Q: What surface does this minibinder cover on its target, a zinc-ribbon domain-containing protein from Streptococcus?

Target sequence: MKEVTSVGSENKIFTWICDCCELEFNEKLGIVLDVFTNSDFNNLNSICPYCNKKIPKPNEKISFAKPYLINEWVKELNGDIDTFFYDSNIIVDWICRKCHRSYKAKISERSENDQCCPYCSFKKTAKVITILKQHILG

Starting binder sequence: SEEELARFLQELQRLAQKLMEKDVEEAKRLIRELGRDKEDRKAYIRLAKAVLERMKRRLASGEIKPTKKIKKAVEVFELIVETLEEMEQ

Backbone model:
């Protein structure tokens, strides 16, 4: 009781529920108490790591939103795929499932059946140009 | 205890939207619901007073400023104490 309101005792960490996204997160008692007494005391979304885009919600994970990318992910270079947002503009490393070459691309630019691999995209483009030249010239 | 304060804040969070509304009588009704259990009520009076003391110390020291939001928070915790103490009679 007497340590509850002292600055030192407010460092204990508890599990809280965000009103907005309903996910559980951990935070110091004193930080939550300050939300209640210094700003909008009925709303923990201001400190919720999910609502503030510090960690991805379950539906914002790459493995959930873009599962077709899992087999192209380079864990050794990028780390855990589920610590990244599916729509992040961060450039990361990939292994093309067709040609097995590595390349860099933004997560946000990847989609199902995309042509982000520069080696496969260039090869397809060159093939189309060759076909067009054959039709025009001859 | 810190566990008691954490539970108090979690329970208060569920009521907070209505406590910030203009209807003082609805807020009092919800506070009475919060303090329906006699042991909880006594703990919540003690905890709300501790929160008020923390706010008053920080206002006096200048750690926080008397903004509109902070004044409203003081009013809400004062209403909690007042309403729960009325139930003790």
């Amino acid at each position: 009781m007497k340590e509850v309101t002292s600055v030192g005792s407010e460092n204990k960490i508890f599990t809280w529920i965000c009103d907005c996204c309903e996910l559980e997160f951990n935070e110091k008692l004193g930080i939550v108490l300050d939300v209640f007494t210094n700003s909008d005391f009925n709303n923990l979304n201001s400190i919720c790591p999910y609502c503030n885009k510090k960690i991805p919600k379950p539906n914002e994970k790459i493995s959930f939103a873009k599962p077709y990318l899992i087999n192209e992910w380079v864990k050794e270079l990028n780390g855990d795929i589920d610590t990244f947002f599916y729509d992040s503009n961060i450039i990361v490393d990939w292994i093309c499932r067709k040609c097995h070459r590595s390349y860099k691309a933004k997560i946000s630019e990847r989609s199902e059946n995309d042509q982000c691999c520069p080696y496969c995209s260039f090869k397809k483009t060159a093939k189309v140009i060759t076909i067009l030249k054959q039709h025009i010239l001859g | 205890s810190e566990e008691e304060l954490a539970r108090f804040l979690q329970e208060l969070q569920r009521l907070a939207q209505k406590l910030m509304e203009k209807d003082v009588e609805e807020a009092k009704r919800l506070i009475r619901e919060l303090g329906r259990d006699k042991e909880d009520r006594k703990a919540y009076i003690r905890l709300a007073k501790a929160v008020l003391e923390r706010m008053k110390r920080r206002l006096a020291s200048g750690e926080i400023k008397p903004t509109k939001k902070i004044k409203k928070a003081v009013e809400v915790f004062e209403l909690i104490v007042e309403t729960l103490e009325e139930m003790e009679q």

A: It covers a target strand bearing Phe14 and Trp16, a helical stretch with Leu33, Asp34, Phe36 and Thr37, and a loop running from Asn38 through Phe41 to Leu44. The 89-residue binder meets this surface with helices 1, 3 and 4. All structures and effects on binding discussed here are computed predictions, not laboratory measurements.

Q: Taking the starting binder as the parent sequence, do Q10L and R46K together undermine its predicted binding?

A: Yes, they undermine it, leaving no reliable pose. In the parent, helix 1's Gln10 hydrogen-bonds to the target's Thr15 backbone and rests against Trp16, while helix 3's Arg46 touches target Met1. Leucine cannot make that hydrogen bond, but this variant alone cannot separate the edits.

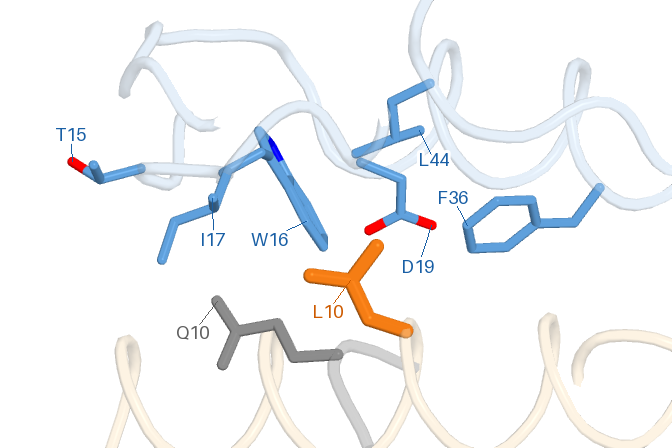
Q10L is shown near target Thr15 and Trp16, with the old side chain gray, the new one orange and target residues blue. In every panel, a dashed line is a polar contact in that particular model; the text follows the consensus of the predictions, so the two can differ.

Q: How does predicted affinity change with K69E?

A: It holds steady, and the edit is not kept. Lys69 in binder helix 4 touches target Ser39, and glutamate touches both Ser39 and Asp40. Tolerance of a reversed charge suggests that charge matters little here.

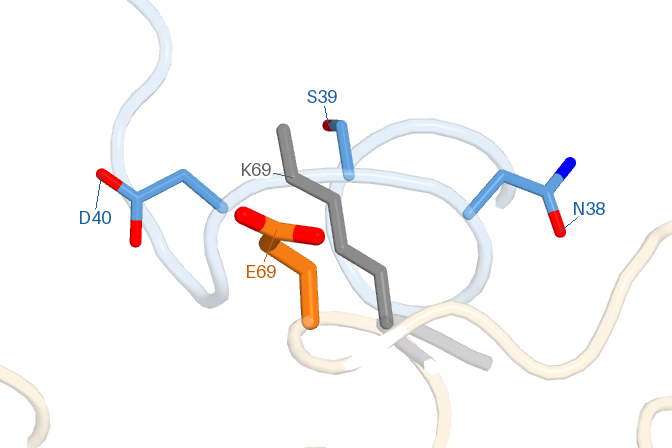
K69E is shown beside target Ser39 and Asp40.

Q: Does L9S weaken or strengthen predicted binding?

A: Neither; it's steady, and the parent sequence stays. Leu9 in binder helix 1 lies against target Trp16, Leu33 and Phe36, whereas serine reaches only Trp16. The pose shifts, and new contacts, including binder Leu5 against target Phe14, may compensate.

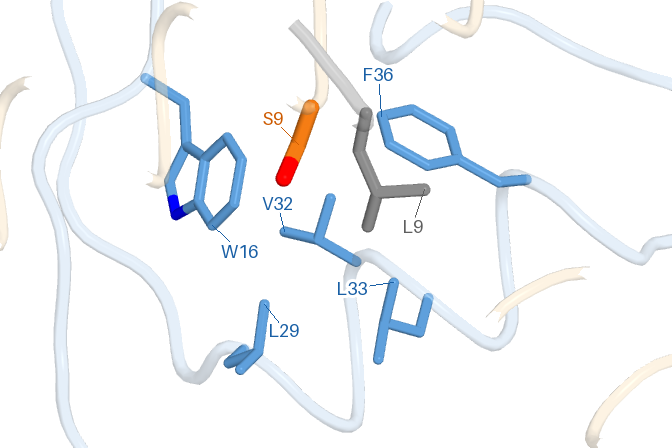
L9S is shown with target Trp16, Leu33 and Phe36.

Q: Is it true that Q10L alone would leave binding unaffected?

A: No, predicted binding drops, and the binder cannot be placed with confidence. This edit is therefore harmful even without R46K. The likely reason is that leucine lacks the amide that bonds to the target's Thr15 backbone.

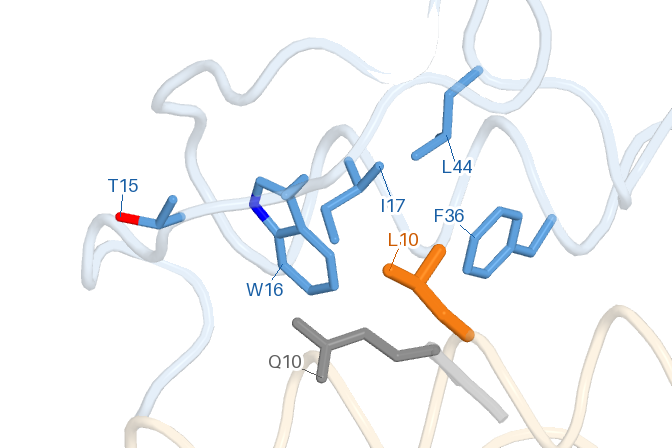
Q10L is shown beside target Thr15, Trp16 and Ile17.

Q: Does E2F undermine what the parent sequence already does well?

A: Yes, predicted binding suffers, with no dependable pose. Glu2, at the start of binder helix 1, touches target Val4, Ser9, Lys12, Phe14 and Leu29. A flexible acid may suit this partly polar patch and its lysine better than a bulky ring does.

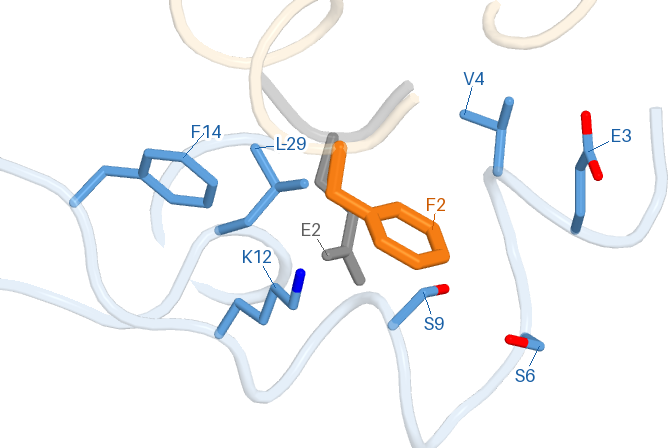
E2F is shown among target Val4, Lys12, Phe14 and Leu29.

Q: Describe the change in predicted affinity from R54S with V76I.

A: It falls, and the pose becomes uncertain. Arg54 in binder helix 3 forms salt bridges with target Glu10 and Asp34, while helix 4's Val76 touches target Phe41. Serine's inability to replace those bridges is a plausible cause, though V76I may contribute.

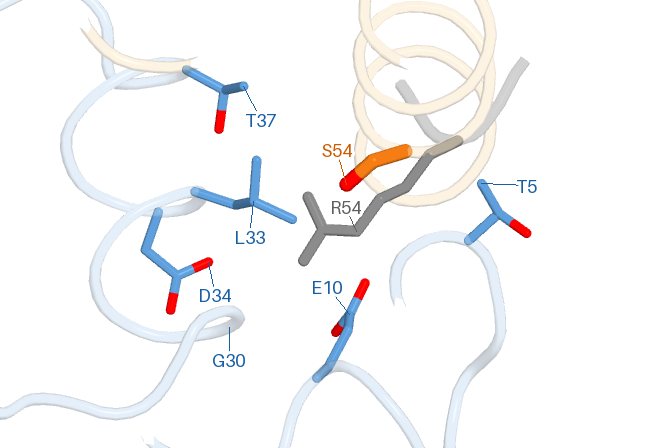
R54S is shown with target Glu10, Leu33 and Asp34.

Q: Is Q13H expected to weaken or strengthen binding?

A: It strengthens predicted binding greatly, and this variant becomes the parent sequence. Gln13 in binder helix 1 bonds to the target's Ile17 backbone and touches Asp19, Phe36 and Leu44. Histidine instead lies against target Phe36 and Phe41 and bonds to the Asn42 backbone.

Its ring may suit this spot by combining aromatic packing with hydrogen bonding. The pose also shifts: binder Leu5 trades target Leu29 for Phe14, while binder Gln10 and Gln17 reach target Leu44 and Phe41, respectively.

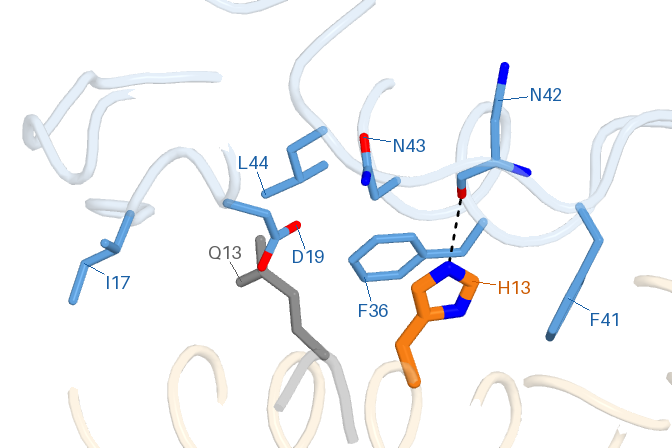
Q13H is shown with target Ile17, Phe36, Phe41 and Asn42.

Q: Would R54N leave the new parent's binding unaffected?

A: No, predicted binding drops sharply. Binder Arg54 pairs with target Glu10 and Asp34, bonds to the Gly30 backbone and lies along Leu33 and Thr37. Asparagine only grazes Thr37, probably because it has neither the reach nor the charge to span this acidic patch.

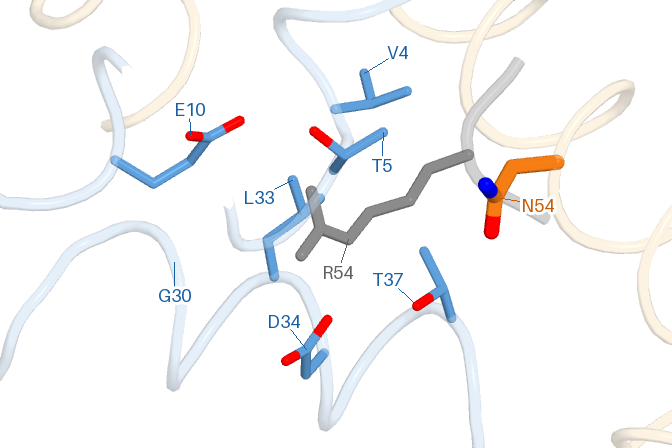
R54N is shown with target Glu10, Gly30, Asp34 and Thr37.

Q: Does R46W undermine the parent's modelled binding?

A: No, it keeps pace, though it is not carried forward. Binder Arg46 only brushes target Met1, while tryptophan settles against Met1, Val4 and Thr5. Covering more of the target's N-terminus apparently adds little.

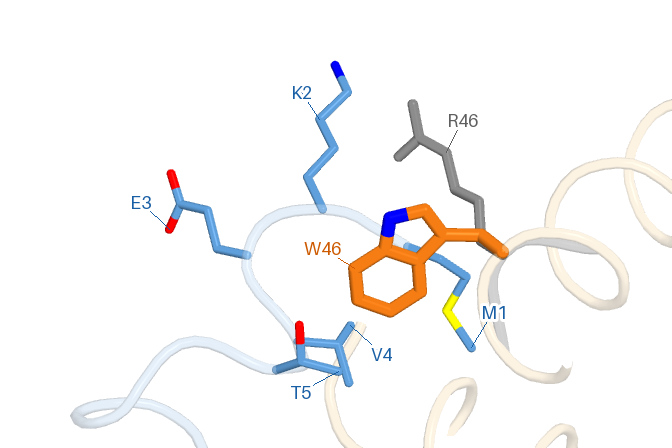
R46W is shown near target Met1, Val4 and Thr5.

Q: What happens to predicted affinity with R58T and K65S?

A: It falls steeply, and no trustworthy pose emerges. Arg58 in binder helix 3 makes a salt bridge with target Asp34 and hydrogen bonds to Asp34 and Thr37. Lys65, in a binder loop, bonds to target Ser39 through its own backbone. Serine could keep that bond, so suspicion falls on R58T, although the pair does not prove it.

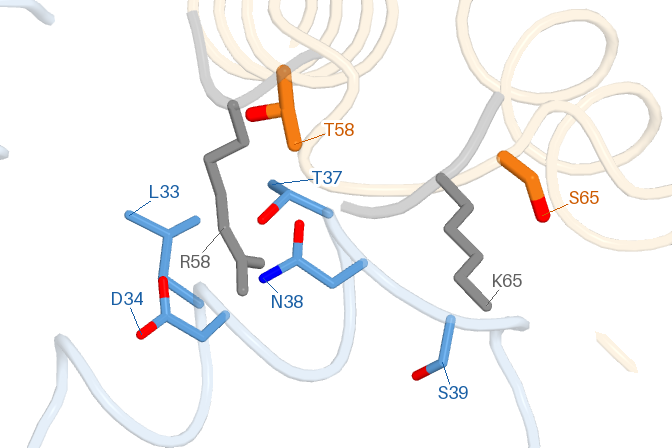
R58T and K65S are shown with target Asp34, Thr37 and Ser39.

Q: Does A73I weaken or strengthen binding?

A: It weakens predicted binding. Both side chains touch target Phe41 from helix 4, but binder Thr67 loses its bond to the target's Ser39 backbone, and binder Lys69 loses contact with target Asp40. The added bulk may nudge this region away from the target loop.

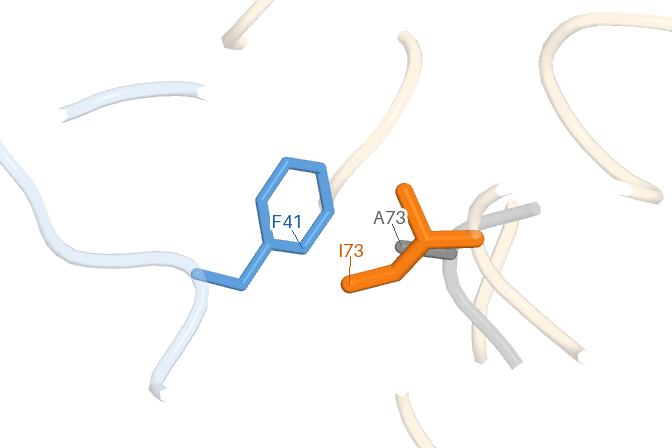
A73I is shown beside target Phe41.

Q: Is it true that L5D would leave predicted binding unaffected?

A: Yes, essentially, and the parent sequence stays. Binder Leu5 touches target Phe14, while aspartate finds no lasting partner. That contact seems dispensable, though a new one between binder Met55 and target Phe41 may offset its loss.

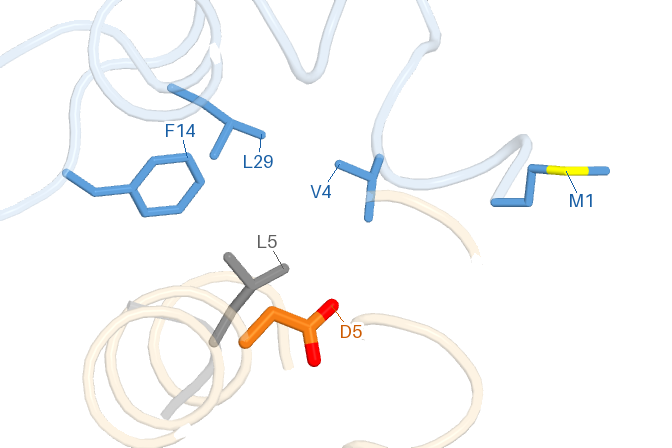
L5D is shown near target Phe14 and Leu29.

Q: Does L9R undermine the parent's hold on the target?

A: Yes, predicted binding is far weaker, with no settled pose. Binder Leu9 sits among the target's hydrophobic Trp16, Leu33 and Phe36. Since serine is tolerated in the starting binder, the trouble is probably forcing a long, charged side chain into that space, more than losing leucine.

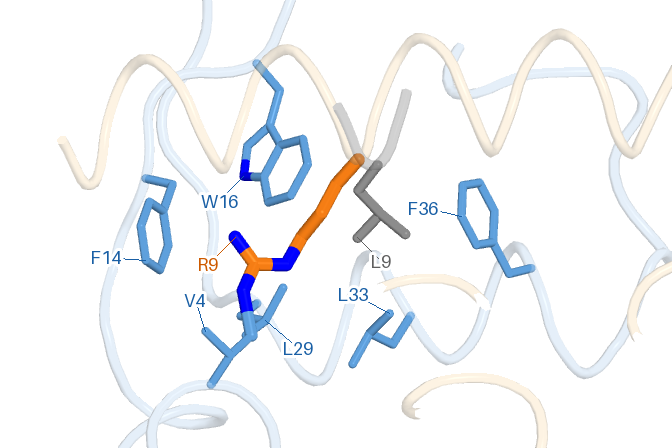
L9R is shown among target Trp16, Leu33 and Phe36.

Q: Describe the change in predicted affinity from V51Y.

A: It holds steady, and the edit is not kept. Val51 in binder helix 3 scarcely reaches target Leu33 and Thr37. Tyrosine contacts target Phe36, Thr37 and Phe41 and bonds to the Phe36 backbone. The contacts do not explain why this brings no gain.

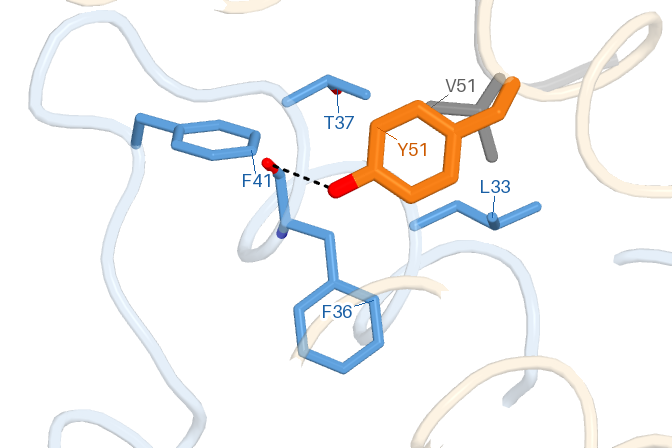
V51Y is shown with target Phe36, Thr37 and Phe41.

Q: Do Q10D and H13I together weaken or strengthen binding?

A: They weaken predicted binding greatly, leaving the placement uncertain. In this parent, Gln10 bonds to the target's Ile17 backbone and His13 to its Asn42 backbone. Neither aspartate nor isoleucine normally donates a side-chain hydrogen bond, which may explain the loss, but their shares cannot be separated.

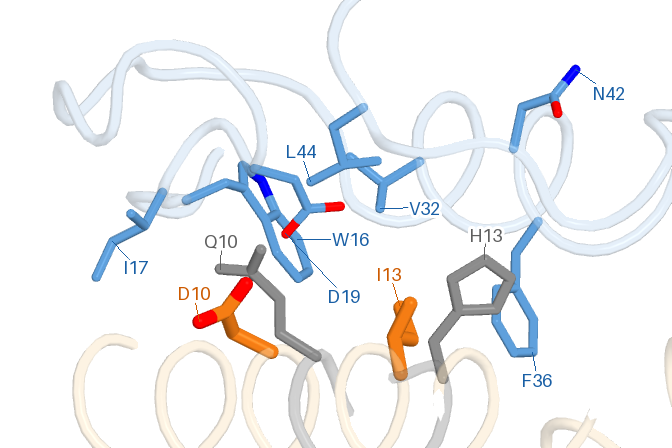
H13I and Q10D are shown with target Trp16, Ile17, Phe36 and Asn42.

Q: Would R54V with A73L leave binding unaffected?

A: No, predicted binding drops a long way. Valine keeps none of binder Arg54's contacts, and binder Leu73 leaves target Phe41 to skim Phe36 and Thr37. Binder His13, Ala16 and Gln17 also lose contact with target Phe41. Both lost charge and added bulk could contribute, in line with R54N and A73I.

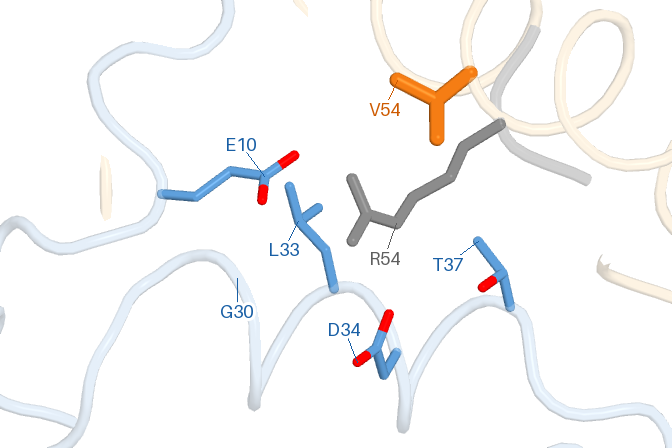
R54V is shown with target Glu10, Leu33 and Asp34.

Q: Does R58L undermine what the parent sequence does well?

A: Yes, predicted binding suffers severely. Binder Arg58's salt bridge and hydrogen bonds around target Asp34 and Thr37 disappear, and leucine makes no consistent contact. The pose shifts, and binder Arg54 loses its bond to target Gly30. This suggests that Arg58's charged tip helps hold helix 3 in place.

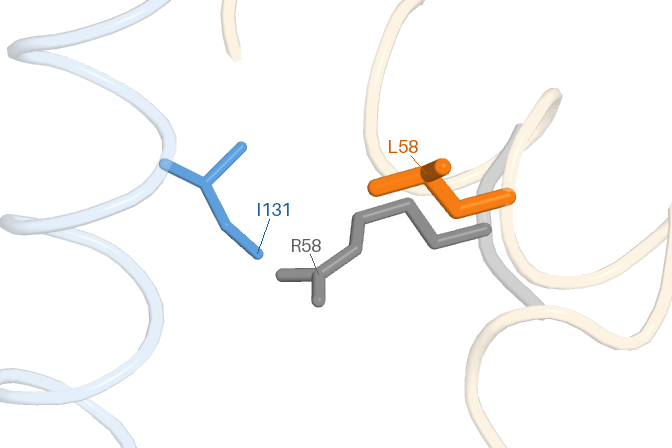
R58L is shown with target Ile131, with the old binder laid onto the new pose.

Q: How does predicted affinity change with A6P and Q17R?

A: It rises, and this variant becomes the parent sequence. In binder helix 1, proline touches target Phe14 and Trp16, as alanine does. Where binder Gln17 only rests against target Phe41, arginine also contacts Asn42 and hydrogen-bonds to both Asn42 and the Phe41 backbone. These bonds offer a plausible explanation, but binder Leu5 also regains target Leu29, and neither edit can be credited alone.

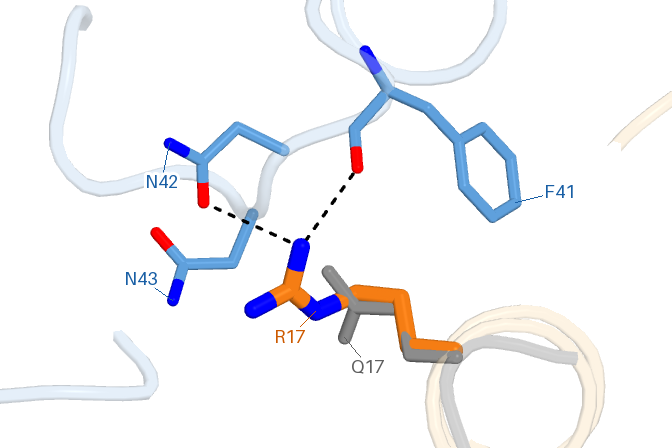
Q17R is shown beside target Phe41 and Asn42.

Q: Which design is best overall?

A: The one carrying A6P, Q13H and Q17R. It is predicted to bind far better than the starting binder, with a confidently modelled interface.

Final binder sequence: SEEELPRFLQELHRLARKLMEKDVEEAKRLIRELGRDKEDRKAYIRLAKAVLERMKRRLASGEIKPTKKIKKAVEVFELIVETLEEMEQ

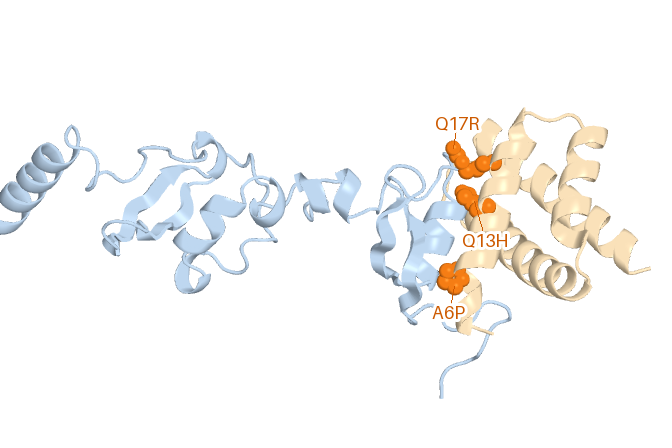
The final complex is shown with the target pale blue, the binder pale orange and side chains that differ from the start as orange spheres.

Q: What does this target want from a binder?

A: Along binder helix 1, the predictions favor hydrophobic packing combined with hydrogen bonds to the target's backbone. That means an uncharged residue such as leucine at position 9 against target Trp16, Leu33 and Phe36, glutamine at 10 beside the target strand, and histidine at 13 against target Phe36 and Phe41. Binder Pro6 and Arg17 are favored as a pair. On helix 3, they favor long, positive arginines at 54 and 58 around target Glu10, Asp34 and Thr37, and on helix 4, a small alanine at 73 beside target Phe41.

The predictions argue against shortening those helix 3 arginines, and against phenylalanine at binder position 2, arginine at 9, leucine at 10 or extra bulk at 73. Binder positions 5, 46, 51 and 69 each tolerate an edit, but extra contact at the last three brings no predicted gain.